Side chains at the interface of a nanobody and a bacterial nucleotidyltransferase

The surface covered by this nanobody took in several loops, an acidic stretch of strands and the sides of neighboring helices on a putative bacterial nucleotidyltransferase. All structures and binding effects described here were predicted by computer, and none was measured in a laboratory.

Target sequence: MATETAIPGLSAELTSQLREELAKHPAISKAILFGSRAKGNFRPNSDIDLCLIAPELSFNEYLQVADAIDEILFPYSVDLILAHQVENPDVMEHIERVGVVVFQRLPNAG

Starting nanobody: QVQLVESGGGLVQPGGSLRLSCAASGITINYENMGWYRQAPGKQRELVARSNRYGRLNYADSVKGRFTISRDNDKSTVYLQMNSLKPEDTAVYYCNIKRKVSPFFEEEESWGQGTQVTVSS

Co-folded model of the target and the binder:
């Protein structure tokens, strides 16, 4: 079940299609927008910077998600990262400070 | 200072091929988003092909299966191989680089001067 904020600069329809794609992948618990769109100082062709909370997502499934999101959002440029693979602490500090949840899976009963 | 110089444009018959090159200076392109755009007279500039920093490639529907973007990091050059050219591919083609000037916070964009591609019999 998708929740929360429309991505700045995208239509509600495109934001919904993105959420529907993320929902297809049970290993993805959350997606967090960061970067210029989360800060509000973006340009029309600025990247859509998304951080996935998905520690169990395989590399092959990550590639499938990335390809699907690219196709849904073309011609927007998407920068898709996995939180558990981020090595630069400045990136995680930025995400914690300005990040906006754009998808959150509802917990299963139990 | 980043500078992008396109080359390889020209006049070609329908069904022909061209290979565009974009030489980058003042930057290492290994981990930058690179793209080709085009603009026909009276039309808005449109994305044709993109090679992102993670190796993912994207194409406009109108060119899928006919155009291929690639890069040679050692030569700091990005290419657009254009096959099965059609008159509607006639446009000025621009190389574009979009880079993060700080990790994930700010973006800087650079454009080449463009190279003309004309497809006519």
């Amino acid at each position: 079940m998708a929740t929360e904020t429309a991505i700045p600069g995208l239509s509600a329809e495109l934001t919904s299609q993105l959420r529907e794609e993320l929902a297809k992948h049970p290993a993805i618990s959350k997606a967090i927008l960061f970067g210029s769109r989360a800060k509000g100082n973006f340009r029309p062709n600025s990247d859509i910077d998304l951080c996935l909370i998905a520690p169990e997502l395989s590399f092959n499934e990550y590639l499938q998600v990335a390809d699907a999101i690219d196709e849904i959002l073309f011609p927007y440029s998407v920068d898709l990262i996995l939180a558990h693979q981020v090595e630069n602490p400045d990136v995680m500090e930025h995400i914690e400070r300005v990040g906006v949840v754009v998808f959150q899976r509802l917990p299963n009963a139990g | 200072q980043v500078q992008l110089v396109e080359s390889g444009g020209g006049l070609v018959q329908p069904g022909g091929s061209l290979r565009l090159s974009c030489a980058a200076s003042g930057i290492t392109i290994n981990y930058e988003n690179m793209g080709w755009y085009r603009q026909a007279p009276g039309k808005q500039r449109e994305l044709v092909a993109r090679s992102n920093r993670y190796g993912r490639l994207n194409y406009a529907d109108s060119v899928k299966g006919r155009f291929t973007i690639s890069r040679d990091n050692d030569k700091s050059t990005v290419y657009l191989q254009m096959n099965s050219l059609k008159p509607e591919d006639t446009a000025v083609y621009y190389c574009n680089i979009k880079r993060k000037v700080s990790p994930f916070f700010e973006e800087e964009e650079s454009w080449g001067q463009g190279t003309q591609v004309t497809v006519s019999s």

Numbering runs sequentially along each chain rather than by an antibody scheme. Each variant was made from the running best, initially the starting nanobody, and compared with it.

With valine in place of Asn58, in the nanobody's CDR2, the modelled interaction got weaker. Asparagine had hydrogen-bonded to the target's Asp70 and rested against Phe74. Valine has no polar side-chain group, which may explain the loss, though the variant could not be placed reliably.

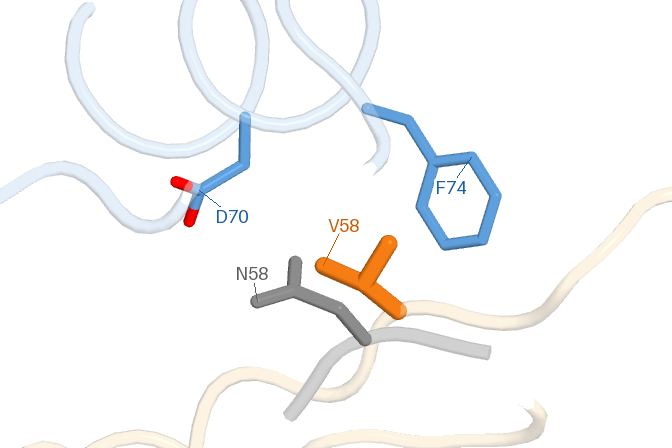
Valine in place of Asn58 near target Asp70 and Phe74, with the old side chain gray, the new one orange and target residues blue. Only one of the repeated predictions is pictured each time, with dashes for its possible hydrogen bonds; the text counts only contacts that most of the models share.

Threonine in place of Arg56, also in CDR2, was expected to reduce affinity greatly. Arginine had lain against the target's Ala66, formed a salt bridge with Asp70 and hydrogen-bonded to the Val78 backbone. No trustworthy pose emerged, but short, neutral threonine probably lacked both the reach and the charge.

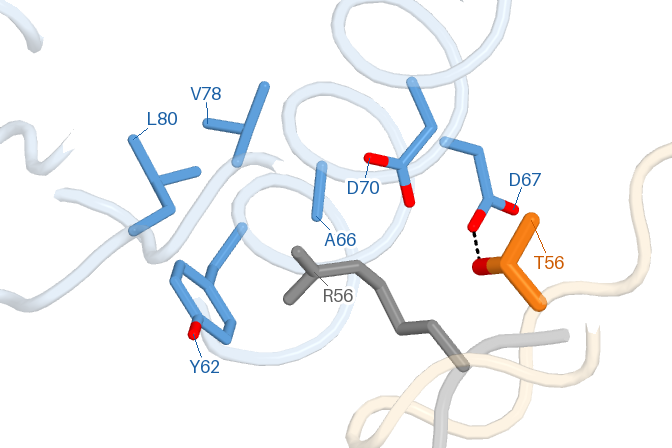
Threonine in place of Arg56, with target Ala66, Asp70 and Val78.

Proline in place of Asn58 made the modelled interaction much weaker and left the pose uncertain. Like valine, it could not hydrogen-bond to the target's Asp70, and its ring may also have strained the nanobody's backbone.

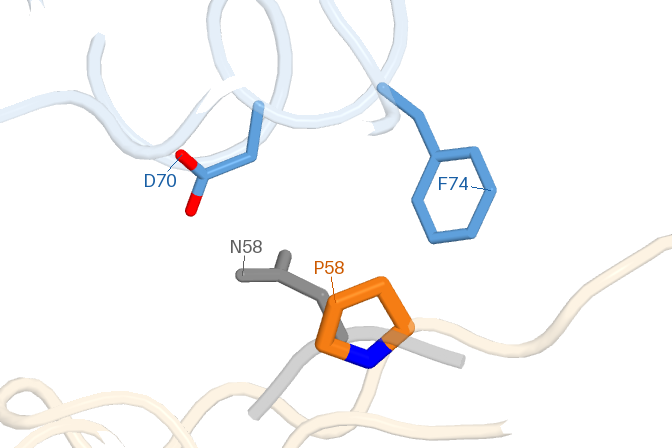
Proline in place of Asn58, with target Asp70 and Phe74.

In CDR3, asparagine in place of Lys100 together with aspartate in place of Glu107 sharply reduced predicted affinity. Lys100 had paired with the target's Asp47 and Asp49, while Glu107 had hydrogen-bonded along the loop at Arg43, Ser46 and Asp47. Lost charge or lost reach could have been responsible, and no dependable pose was available to say more.

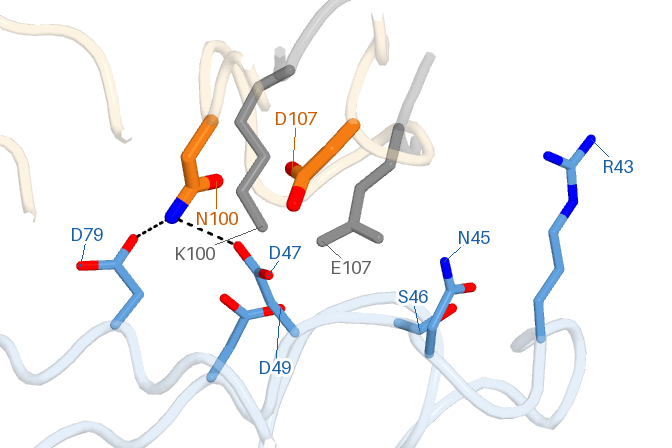
Asparagine in place of Lys100 and aspartate in place of Glu107, with target Arg43, Ser46, Asp47 and Asp49.

Tyrosine in place of Phe104 and glycine in place of Phe105, both in CDR3, made the modelled interaction stronger. The phenylalanines had lain against the target's Val91 and His94, respectively. Tyr104 now covered both, while Gly105 only grazed the target. The nanobody's Pro103 gained contact with target Val91, Lys100 met Asp79, and Asn58 switched its hydrogen bond from Asp70 to Glu71. The loop may have settled better around a single ring, though neither edit could be credited alone. Both were carried forward in the new running best.

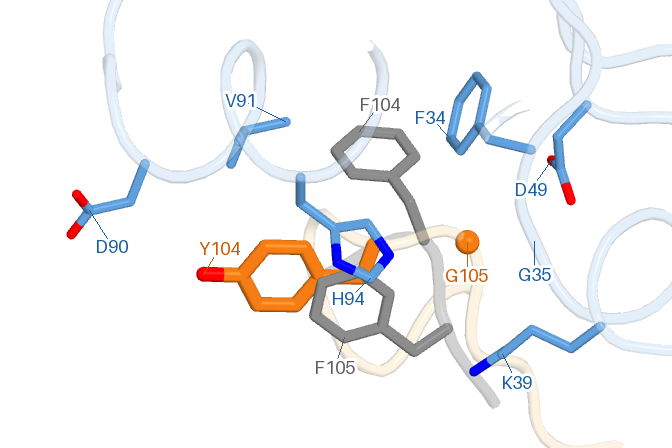
Tyrosine in place of Phe104 and glycine in place of Phe105, with target Phe34, Gly35, Val91 and His94.

Leucine in place of Arg53, combined with histidine in place of Arg56, was expected to reduce affinity considerably. These CDR2 arginines had formed salt bridges with the target, Arg53 to Asp79 and Arg56 to Asp67 and Asp70. Histidine kept the packing, but the bridges disappeared. Removing positive charge from an acidic surface probably outweighed new contacts between the nanobody's Tyr54 and target Leu80.

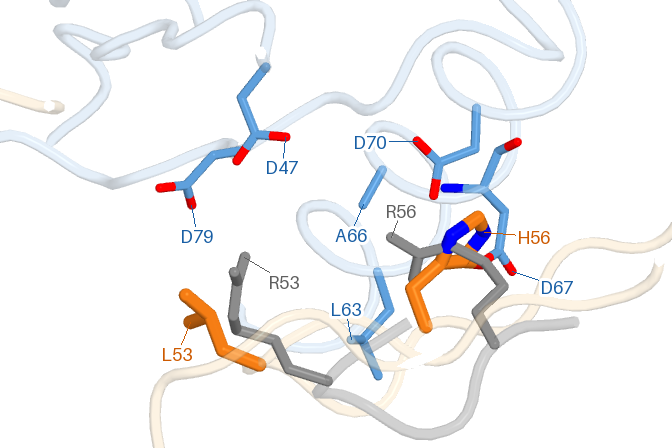
Leucine in place of Arg53 and histidine in place of Arg56, with target Asp67, Asp70 and Asp79.

The modelled interaction got far weaker with valine in place of Met34, in CDR1, and leucine in place of Pro103. Neither residue at position 34 had a lasting target contact, and leucine touched the target's Val91 as proline had. The nanobody's Arg56 lost its packing against target Asp70, but the contacts scarcely explained so large a drop.

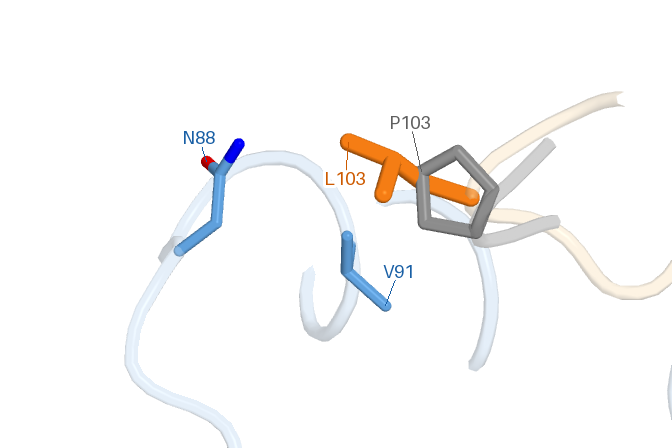
Leucine in place of Pro103, with target Asn88 and Val91.

Lysine in place of Asn52, in CDR2, lowered predicted affinity. Asparagine had only brushed the target's Asp70, whereas lysine formed a salt bridge with it and hydrogen-bonded to the Val78 backbone. Meanwhile the nanobody's Asn58 lost its bond to target Glu71, so the new contacts may have come at a neighbor's expense.

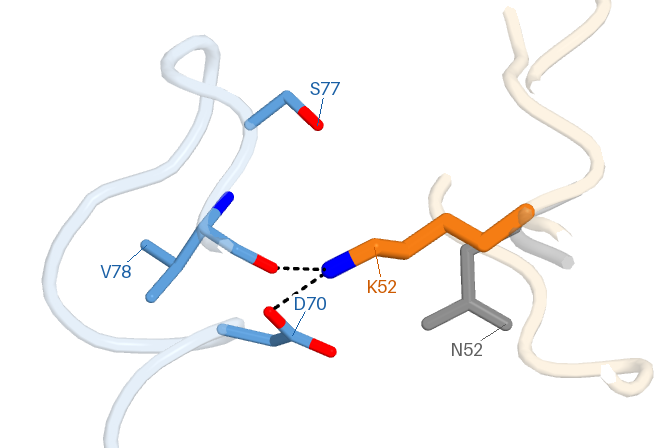
Lysine in place of Asn52, with target Asp70, Ser77 and Val78.

With leucine in place of Tyr104, the modelled interaction weakened greatly. Both side chains lay against the target's Val91 and His94, so the contacts alone gave no explanation. A broad, flat ring may have fitted this helix better than a branched chain.

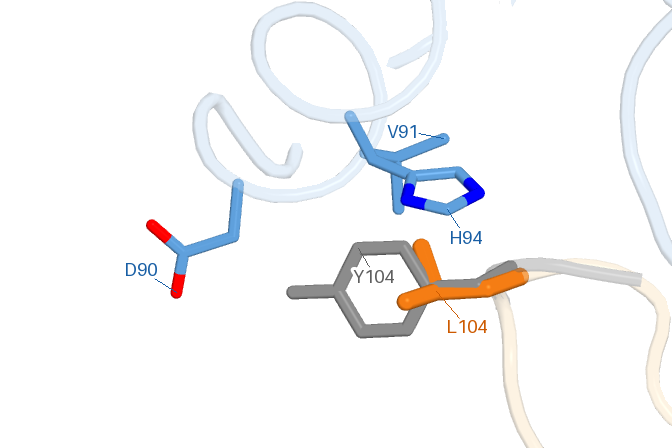
Leucine in place of Tyr104, with target Asp90, Val91 and His94.

Lysine in place of Arg53, paired with leucine in place of Tyr104, was expected to reduce affinity steeply. Lysine preserved the salt bridge to the target's Asp79, but leucine shifted from Val91 toward Asp90, and the nanobody's Pro103 also left that valine. Since leucine alone had been costly, it was the likelier cause.

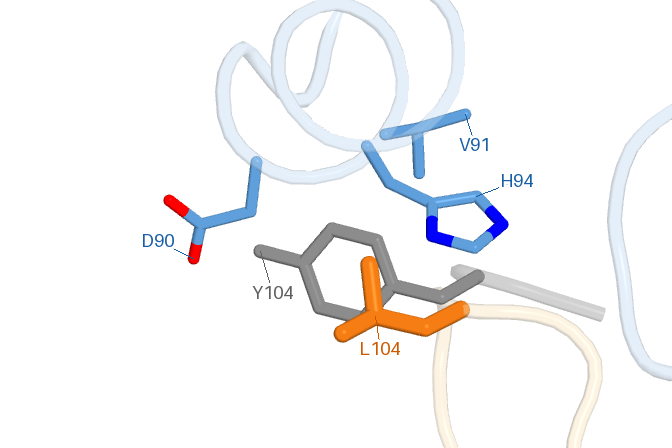
Leucine in place of Tyr104, beside target Asp90, Val91 and His94.

Arginine in place of Glu107 left the modelled interaction much weaker, with no reliable pose. Glutamate had sat close to the like charge of the target's Asp47, but it also hydrogen-bonded to that residue's backbone and packed against Ser46. That local fit apparently mattered more than the repulsion.

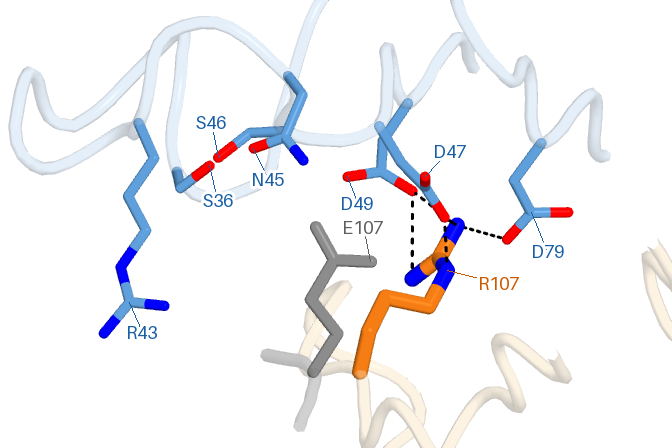
Arginine in place of Glu107, with target Arg43, Ser46, Asp47 and Asp49.

Aspartate in place of Tyr54, in CDR2, was expected to enhance affinity. Tyrosine had hardly reached the target's Asp79, while aspartate hydrogen-bonded to Tyr62. The nanobody's Arg56 and Asn58 regained their bonds to the target's Val78 backbone and Asp70, respectively, although Arg56 lost some packing and Arg53 gave up its bridge to Asp79. The smaller side chain may have let CDR2 seat better. This variant became the running best.

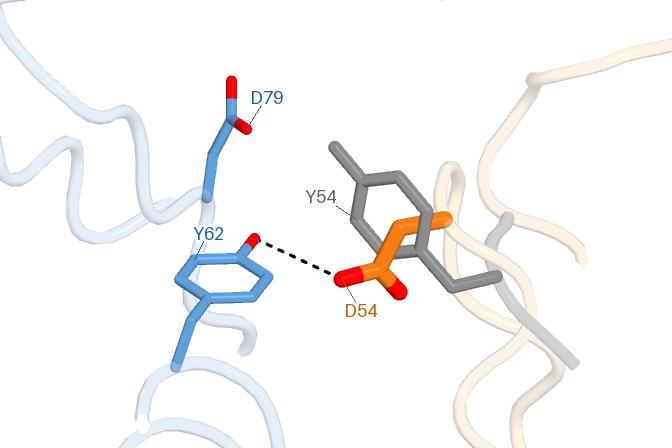
Aspartate in place of Tyr54, with target Tyr62 and Asp79.

Predicted affinity held about steady with aspartate in place of Glu106, in CDR3. Both acids formed a salt bridge with the target's Lys39, whose flexibility probably accommodated the shorter partner. The edit was not kept.

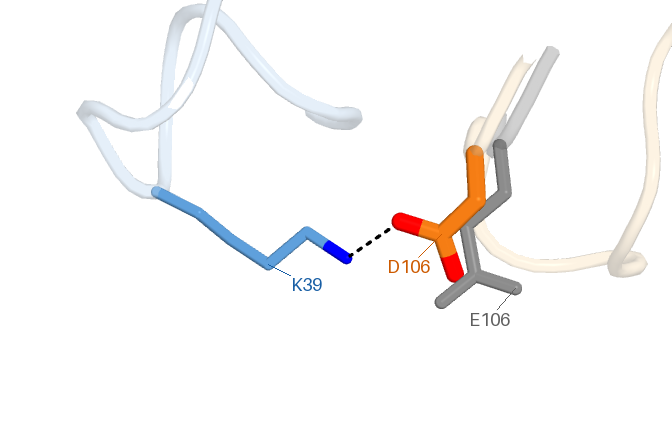
Aspartate in place of Glu106, with target Lys39.

Lysine in place of Glu107 made the modelled interaction far weaker. In the running best, glutamate now also formed a salt bridge with the target's Arg43. Lysine would be expected to repel that arginine and could not accept a backbone hydrogen bond, though the variant's pose was too uncertain to confirm this.

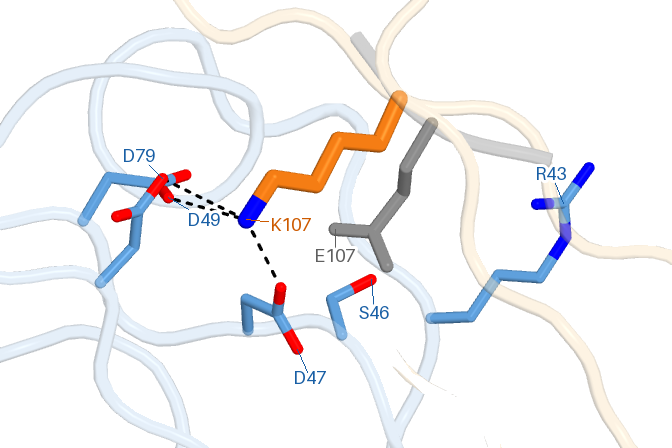
Lysine in place of Glu107, with target Arg43, Ser46 and Asp47.

Histidine in place of Lys100, along with arginine in place of Glu107, brought a large fall in predicted affinity and no credible pose. Lys100 had bridged the target's Asp47, Asp49 and Asp79, a cluster that mostly neutral histidine would suit poorly. Arginine at 107 had already been damaging alone, however, so histidine's share remained unknown.

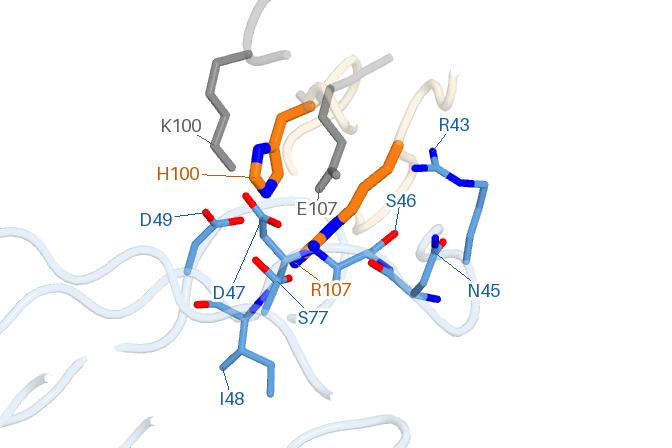
Histidine in place of Lys100 and arginine in place of Glu107, laid onto the earlier design's pose near target Arg43, Asp47 and Asp49.

Lysine in place of Asn52, now alongside Asp54, left the modelled interaction essentially unchanged. It again reached the target's Asp70 and Val78 backbone, which asparagine had merely skimmed. The nanobody's Arg56 traded that backbone for target Ala66 and Asp67, and Arg50 lost its bond to the target's Tyr76 backbone. Lysine seemed to redistribute contacts without a net gain, and it was not kept.

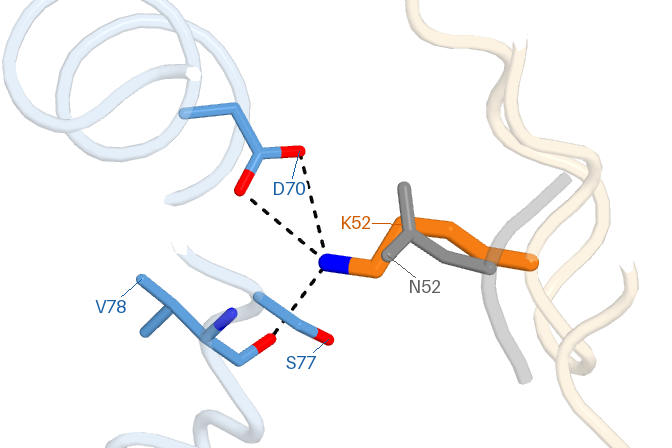
Lysine in place of Asn52, beside target Asp70, Ser77 and Val78.

Asparagine in place of Ser102, in CDR3, made little difference to predicted affinity. Neither small polar residue held a steady contact with the target, and the running best kept its serine.

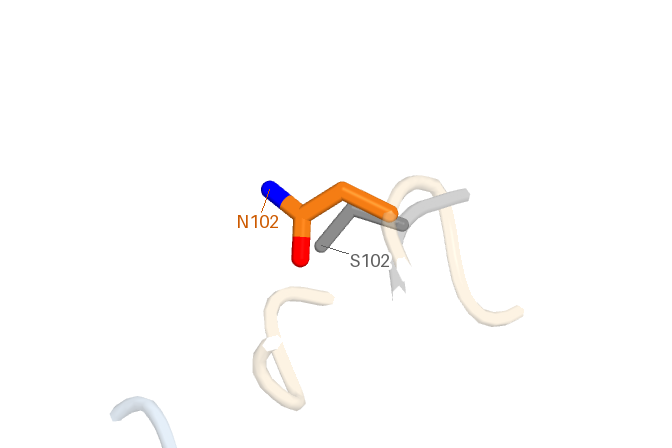
Asparagine in place of Ser102, with no target residue close enough to draw.

With lysine in place of Arg56, the modelled interaction got weaker. Lysine formed salt bridges with the target's Asp67 and Asp70 but lacked arginine's contacts with Ala66 and the Val78 backbone, and the nanobody's Asn58 lost its bond to target Asp70. The drop was milder than with threonine, suggesting that charge supplied part of arginine's value and its broad, hydrogen-bonding tip the rest.

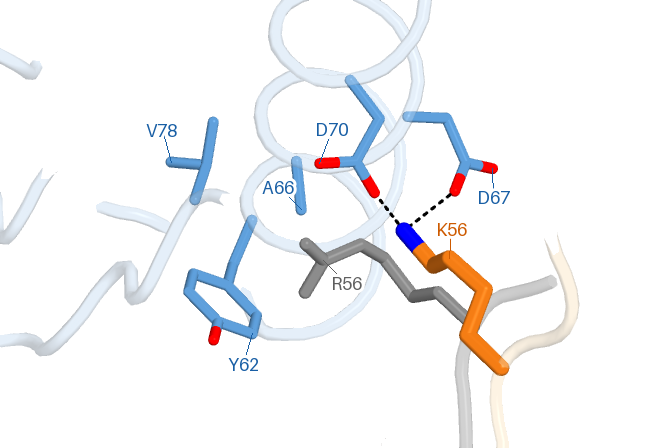
Lysine in place of Arg56, with target Ala66, Asp67, Asp70 and Val78.

The best design overall carried Asp54, Tyr104 and Gly105. It was predicted to bind far more strongly than the starting nanobody, with moderate confidence in the modelled interface.

Final nanobody: QVQLVESGGGLVQPGGSLRLSCAASGITINYENMGWYRQAPGKQRELVARSNRDGRLNYADSVKGRFTISRDNDKSTVYLQMNSLKPEDTAVYYCNIKRKVSPYGEEEESWGQGTQVTVSS

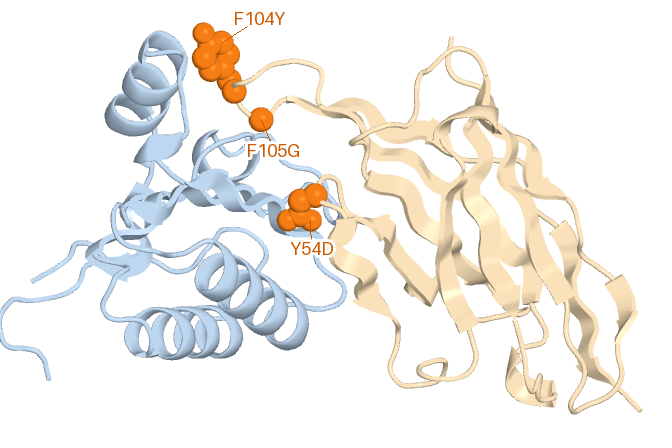
The final complex, with the target pale blue, the nanobody pale orange and side chains that differ from the start as orange spheres.

For this target, the predictions favored a CDR2 with arginine at 56 spanning the target's Asp70 and Val78 backbone, asparagine at 58 near Asp70 and Phe74, and aspartate at 54 facing Tyr62. In CDR3 they favored tyrosine at 104, accompanied by glycine at 105, against the target's Val91 and His94. They also favored glutamate at 107 by the target's Arg43 loop, and either acid at 106 opposite Lys39.

The nanobody's Lys100 sat among the target's aspartates and looked worth keeping, though it was never edited alone. Its Leu47 and Arg50, which met the target from Phe74 to Ser77, went untested. The predictions argued against replacing Arg56, putting valine or proline at 58 or leucine at 104, and placing a positive charge at 107. Even on this acidic surface, an added lysine at 52 brought no predicted gain, so charge appeared to help only where it fitted the surrounding contacts.